# Fitting a minibinder to a helical site on a clostridial protein

How do you grip a surface where greasy side chains sit right beside charged ones? That is the problem posed by our target, a DUF1492 domain-containing protein from Clostridium estertheticum. A binder has to cover the hydrocarbon without stranding the polar groups that surround it.

The target sequence, possibly one domain of the protein: MNYIEEAEEYLTNYDNLKISLENLRMDVIELDETFKSIKAINYSGMPHGSGAGEPSDAILNKMFQRDQKKVMYDETLNVITRMEKIFANLQEADMKILRLWYIDGYRCEQLIKDLNCSESTIFRNKRKAIRVLAIQLFGLKGIA

Our starting point, a 67-residue minibinder: MRRSRRDREFERFFLRVLISHLAEKAAERGNARLAAILRQLLAEYAEASGDSGEFFRLFFRRLRRSR

Predicted structure:
Amino acid sequence: MNYIEEAEEYLTNYDNLKISLENLRMDVIELDETFKSIKAINYSGMPHGSGAGEPSDAILNKMFQRDQKKVMYDETLNVITRMEKIFANLQEADMKILRLWYIDGYRCEQLIKDLNCSESTIFRNKRKAIRVLAIQLFGLKGIA
Amino acid sequence: MRRSRRDREFERFFLRVLISHLAEKAAERGNARLAAILRQLLAEYAEASGDSGEFFRLFFRRLRRSR
């Protein structure tokens, strides 16, 4: 595994992870509402035109989907929480360059203007910052 | 209709990270069997080029049964 490249992917996908967390939360809510509706139909006493798909199968399928989304939500939250703890422990200058470059998608020209430093300084500082991040993300896992 | 290349790339990253984290948690909790299953799934996923969603659904079904 190339840990530098993996750290870059974590940063590049950070906003998408946060969006996915919110979407998973909403999916669980929607599945709960659908599950309640299926249960109400099953208790209505009305005939259902289903051969192999009895109401209990539909309920079990919805329970499985909900459990899946809940596990995905919990693990996504764990990943985001770990990343945010690491971000808070990084030096301010390191976090700023990683955020601007990987998360906010700034071009090098914008970084030169915003940070008031040379192109070579930006690349040097970014390389240092991504190495620190990779060590904190994966060096701890390598010890455990 | 078609999901973008970026969306598919994020899904592959997302599933890889999730399966990897779950394998680590299983190992930390002493469940070596589950950890081995998750590592095998991760290896199969790395070689598979296709439907990430279906693979993940089968994974959760196995995890649910192994509880």

All structures and outcomes here are computed, and none has been checked by experiment.

The binder meets the target with its first and third helices. We compare each candidate with the best design so far, which we call the reference.

## R57V

We begin on the binder's third helix, where R57 only grazes target Q68. The bottom line on R57V is that predicted binding is unaffected. Valine just brushes target F64, so we seem to have traded one marginal contact for another. We keep arginine.

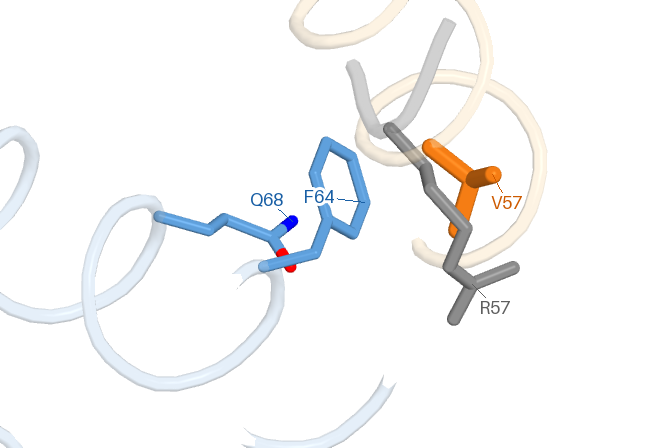
R57V near target F64 and Q68, with the old side chain gray, the new one orange and target residues blue. These views use one predicted model apiece and draw its polar contacts as dashes; the discussion ignores those that don't recur across predictions.

## F13R + R64K

Binder F13 lies against target E9, Y10, N13 and L17, while binder R64 rests on target F64. Predicted affinity after F13R + R64K stands below that of the reference. The candidate has no reliable docked arrangement. Replacing a well-packed ring with a charge is a plausible cause, but we cannot separate the two substitutions.

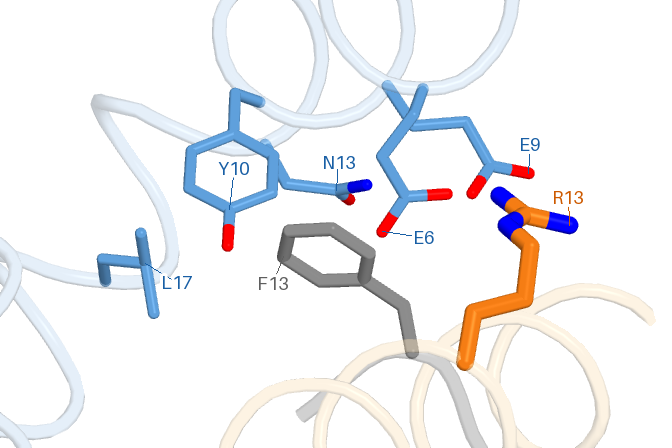
F13R laid onto the earlier pose, with target E6, E9, Y10, N13 and L17.

## F10S

Binder F10 covers target N13, N16 and L17. F10S is expected to make the binder hold its target less well. Again, where the binder sits becomes uncertain. Serine is presumably too small and polar to stand in for the ring.

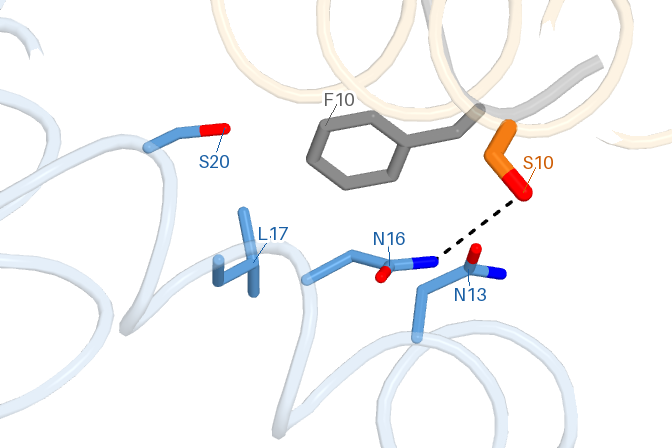
F10S beside target N13, N16, L17 and S20.

## F60I

Binder F60 spreads across target F64, Q68, V71 and M72. For F60I, modelled binding is steady. Yet isoleucine makes no lasting contact with the target, so the contacts don't explain this result. Phenylalanine stays.

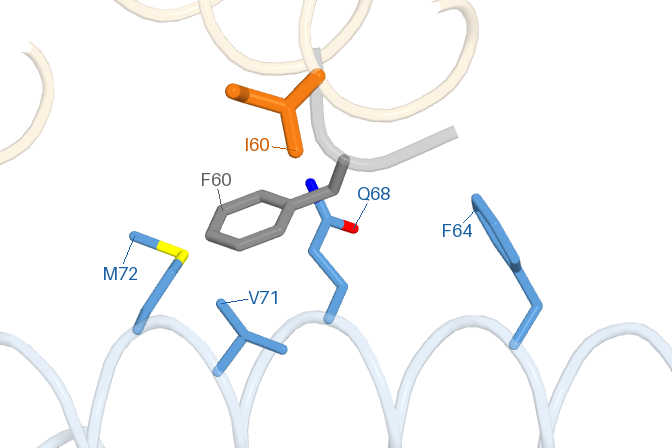
F60I with target F64, Q68, V71 and M72.

## L18V + H21S

Back on the first helix, binder L18 touches target M72 and E75, and binder H21 leans on target V79. The bottom line on this pair is greatly improved predicted binding, and it becomes the reference.

V18 sits against target E75, and S21 hydrogen-bonds to that glutamate. The pose shifts: binder L22 and F59 reach target M72, while binder F14 loses its packing. Smaller side chains may let the helix settle differently, though neither substitution can claim the credit alone.

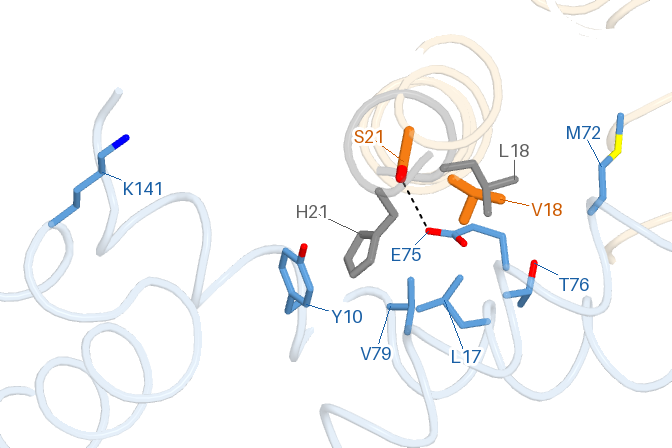
L18V + H21S among target Y10, L17, M72, E75, T76, V79 and K141.

## L22F

Binder L22 now touches target V71, M72 and E75. Computed affinity after L22F falls below that of the reference. The ring keeps V71 and E75 but misses M72, and the binder moves. In these surroundings, the added bulk may cost a useful methionine contact. We keep leucine.

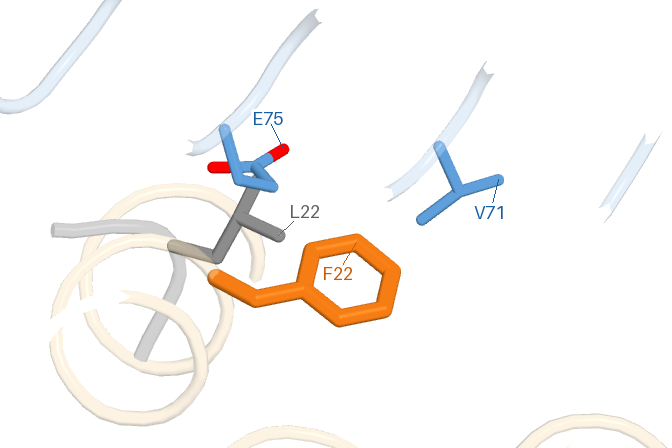
L22F near target V71 and E75, with the old binder laid onto the new pose.

## F14L

Binder F14 is left skimming target L17 and T76. F14L is predicted to make the binder bind better, and we carry it forward.

Leucine nestles against target M72 and T76, apparently a better fit than the ring. As the pose shifts, binder F10 reaches target S20, binder V18 reaches target M72, and binder E24 forms a salt bridge with target R82. Binder L22 and F59 let go of M72.

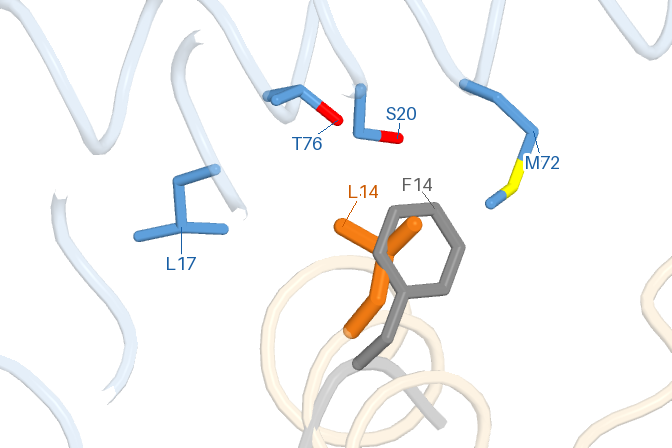
F14L with target L17, S20, M72 and T76.

## S21D

Binder S21 hydrogen-bonds to target E75 and N78. For S21D, predicted binding is lower. Aspartate puts a negative charge beside target E75, and the bridge from binder E24 to target R82 disappears. Repulsion where a hydroxyl once donated a hydrogen bond is the likely reason.

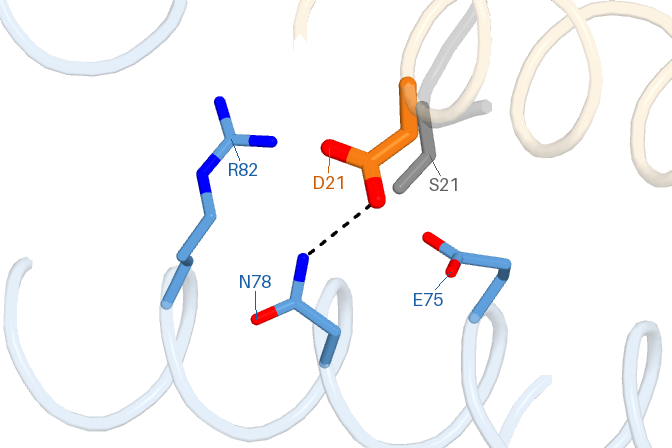
S21D beside target E75, N78 and R82.

## F56L

Binder F56 rests on target Q68, V71 and M72. The bottom line on F56L is essentially unchanged modelled binding. Leucine hardly reaches target M72, and binder R16 loses its salt bridge to target E6. However, binder F60 moves onto M72, which may compensate. The reference stays as it is.

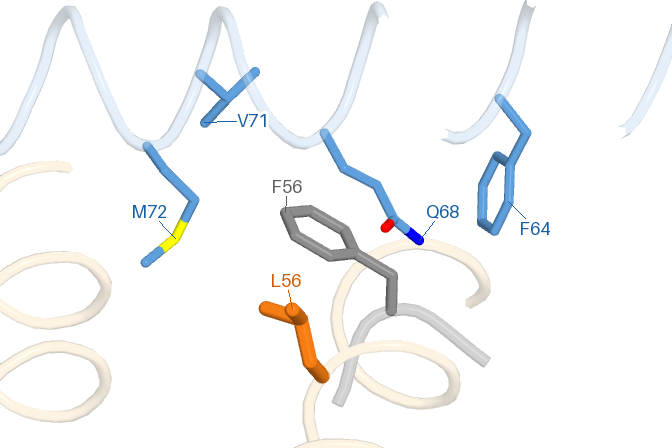
F56L with target F64, Q68, V71 and M72.

## L22F with L14 in place

In the current reference, binder L22 touches target V71 and E75. Predicted affinity after L22F stands above that of the reference, so we adopt it.

The ring has the same partners, but binder F59 gains target V71 and binder F60 gains target M72. Meanwhile, binder L14 leaves target T76 and binder F60 leaves target F64. Why the reversal? This time leucine has no M72 contact to lose, and the ring may help seat the third helix. A substitution's value depends on its neighbors.

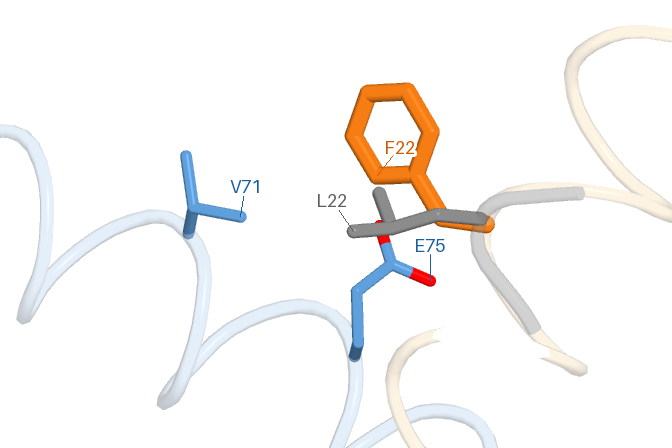
L22F against target V71 and E75.

## F56V

Binder F56 now contacts target Q68 and M72. F56V is expected to weaken the binder's hold. Valine has no consistent target partner. Leucine could still graze the methionine, whereas valine is probably too short.

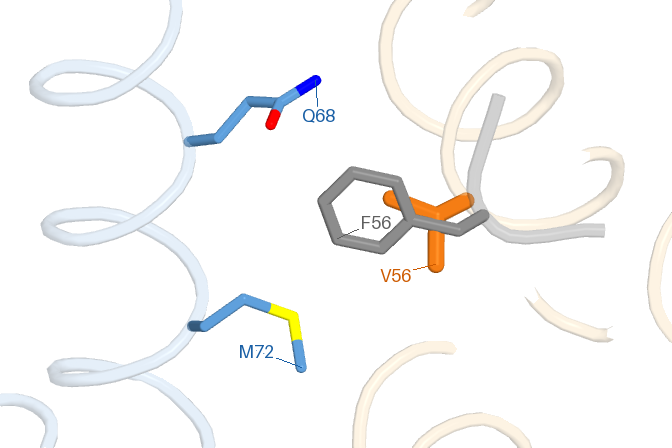
F56V near target Q68 and M72.

## E24Q + F56L

Binder E24 pairs with target R82, and binder F56 still covers target Q68 and M72. For E24Q + F56L, computed binding is lower.

Glutamine loses the pairing and leucine only brushes target M72. Binder L15 picks up that methionine, but binder R16 parts from target E6. Since F56L was neutral earlier, we might suspect the lost charge, but the reference has changed since then, so the cause remains open.

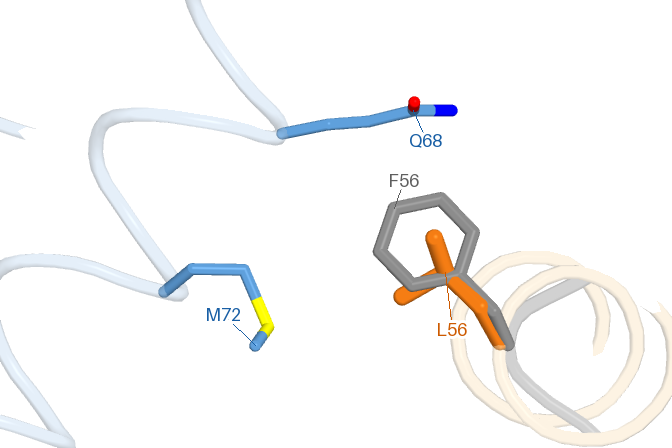
F56L, one substitution of the pair, with target Q68 and M72.

## V18I

Binder V18 sits against target M72 and E75. The bottom line on V18I is much poorer predicted binding. Isoleucine keeps both partners, and binder E24 gains a bridge to target K141, but binder L14 comes off target M72. One extra methylene may be enough to crowd this spot.

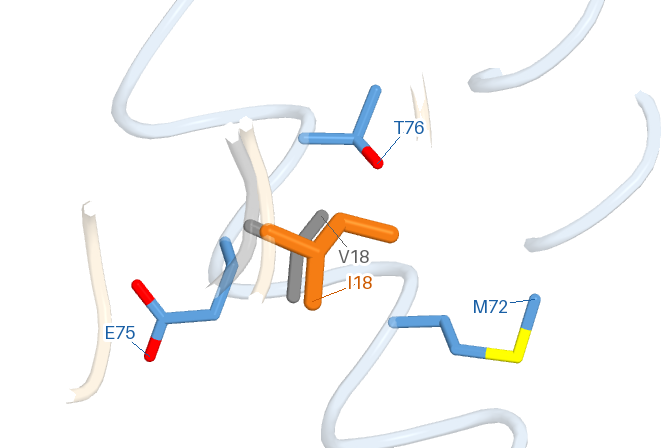
V18I with target M72, E75 and T76.

## L15I + F22L

Binder L15 has no regular target contact, while binder F22 lies on target V71 and E75. Modelled affinity after L15I + F22L stands far below that of the reference.

I15 stays out of contact, and L22 keeps only target E75. Binder S21 gains a hydrogen bond to target N78, but binder F59 loses target V71 and binder R16 loses target E6. Removing the ring probably matters, although isoleucine's weaker taste for helices could contribute.

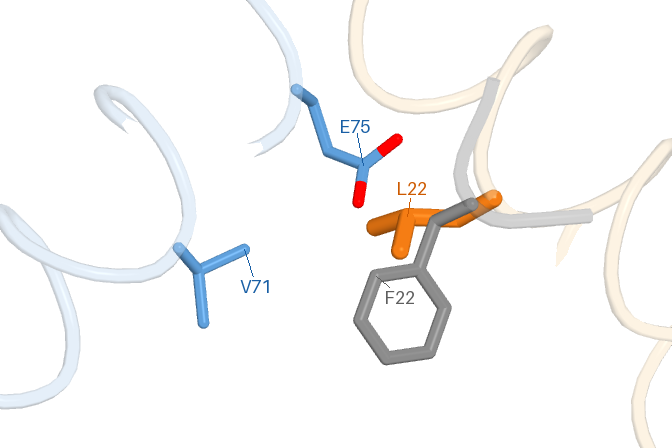
F22L, one substitution of the pair, beside target V71 and E75.

## F59L

Binder F59 touches target V71. F59L is predicted to make the binder bind far worse. Leucine fails to hold the target, and binder F60 comes away from target Q68, V71 and M72. New contacts appear, including binder S52 on target M72 and binder F56 on target F64, but evidently do not compensate. The ring may position this whole stretch of helix.

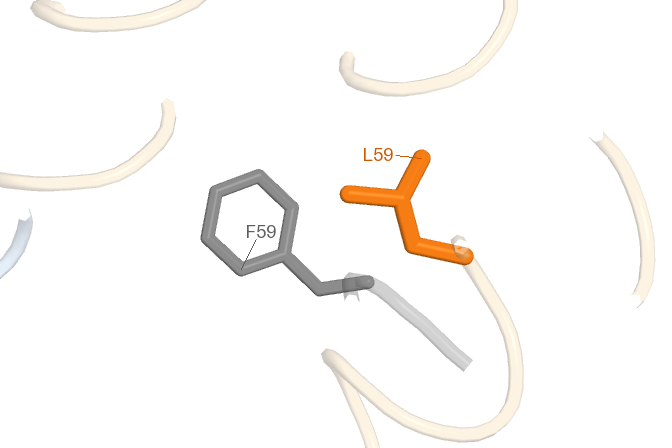
F59L with the old binder laid onto the new pose and no target residue near enough to draw.

## V18F

We return to binder V18, against target M72 and E75. For V18F, expected binding is much lower. The ring adds target T76, yet binder L14 loses target M72, binder E24 loses target R82, and binder F56 loses target Q68. As with isoleucine, a larger side chain seems to displace its neighbors.

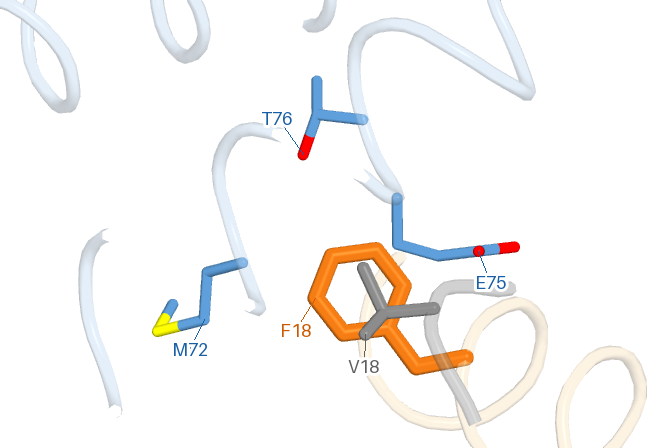
V18F with target M72, E75 and T76.

## F22M

Binder F22 covers target V71 and E75. The bottom line on F22M is poorer predicted binding. Methionine keeps both partners, while binder L14 gains target T76 and binder F56 gains target V71. But binder F59 loses V71, and binder F60 loses target Q68 and M72. A flexible chain may support the third helix less well than a rigid ring.

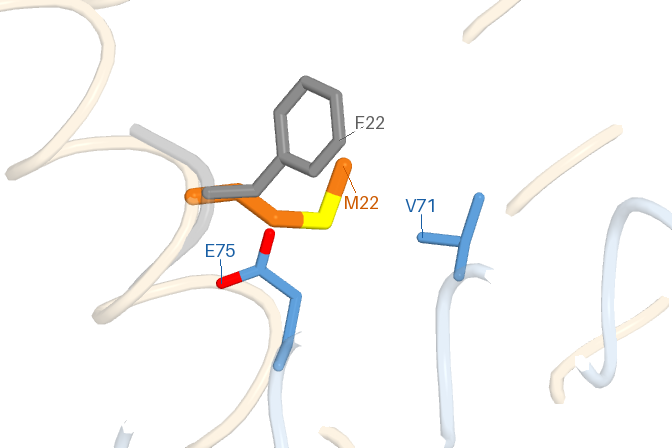
F22M against target V71 and E75.

## F55L + R67Q

Neither binder F55, in the third helix, nor binder R67, at the chain's end, holds on to the target. Computed affinity after F55L + R67Q stands above that of the reference, and we keep both. The new residues also lack stable contacts, though binder L15 now reaches target M72. The effect is presumably indirect, and we cannot assign it to either substitution.

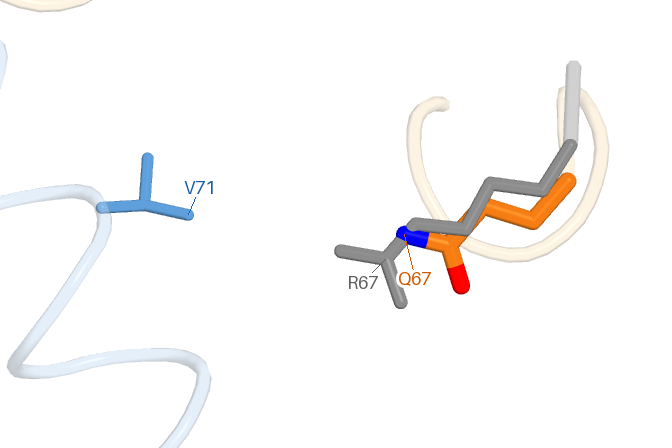
R67Q, one substitution of the pair, with target V71.

## What this target wants

That last candidate is our best overall. It carries F14L + L18V + H21S + L22F + F55L + R67Q, has a confidently modelled interface, and is predicted to bind far better than the starting design.

Its sequence is: MRRSRRDREFERFLLRVVISSFAEKAAERGNARLAAILRQLLAEYAEASGDSGELFRLFFRRLRRSQ

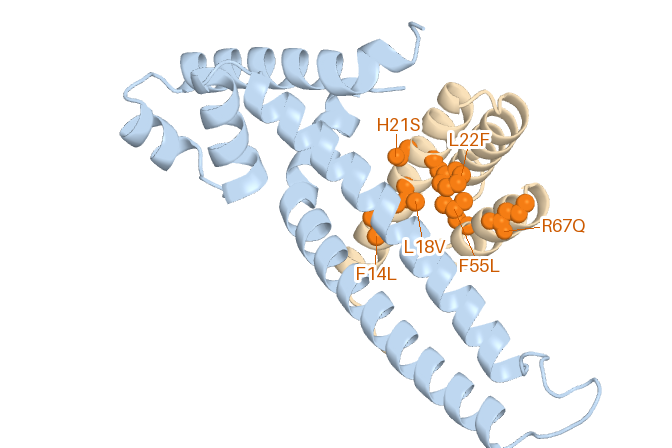
The final complex, with the target pale blue, the binder pale orange and side chains that differ from the start as orange spheres.

The predictions favor keeping binder F10 and F13 over target N13 and L17, though F13 is only tested as part of a pair. Around target M72, they favor modest hydrophobic side chains: leucine at binder position 14 and valine at 18. Near target V71, they favor rings at binder position 59 and, once L14 is present, at 22. Binder position 56 tolerates leucine in an earlier reference, and 60 accepts isoleucine in the starting design.

Among the polar contacts, the favored design offers target E75 a small hydrogen-bond donor, binder S21. It also keeps salt bridges from binder R16, E24 and K25 to target E9, R82 and E75, respectively, though none is tested alone.

Finally, the predictions argue against extra bulk at binder position 18, a negative charge at 21, and shrinking position 10 to serine, 56 to valine or 59 to leucine.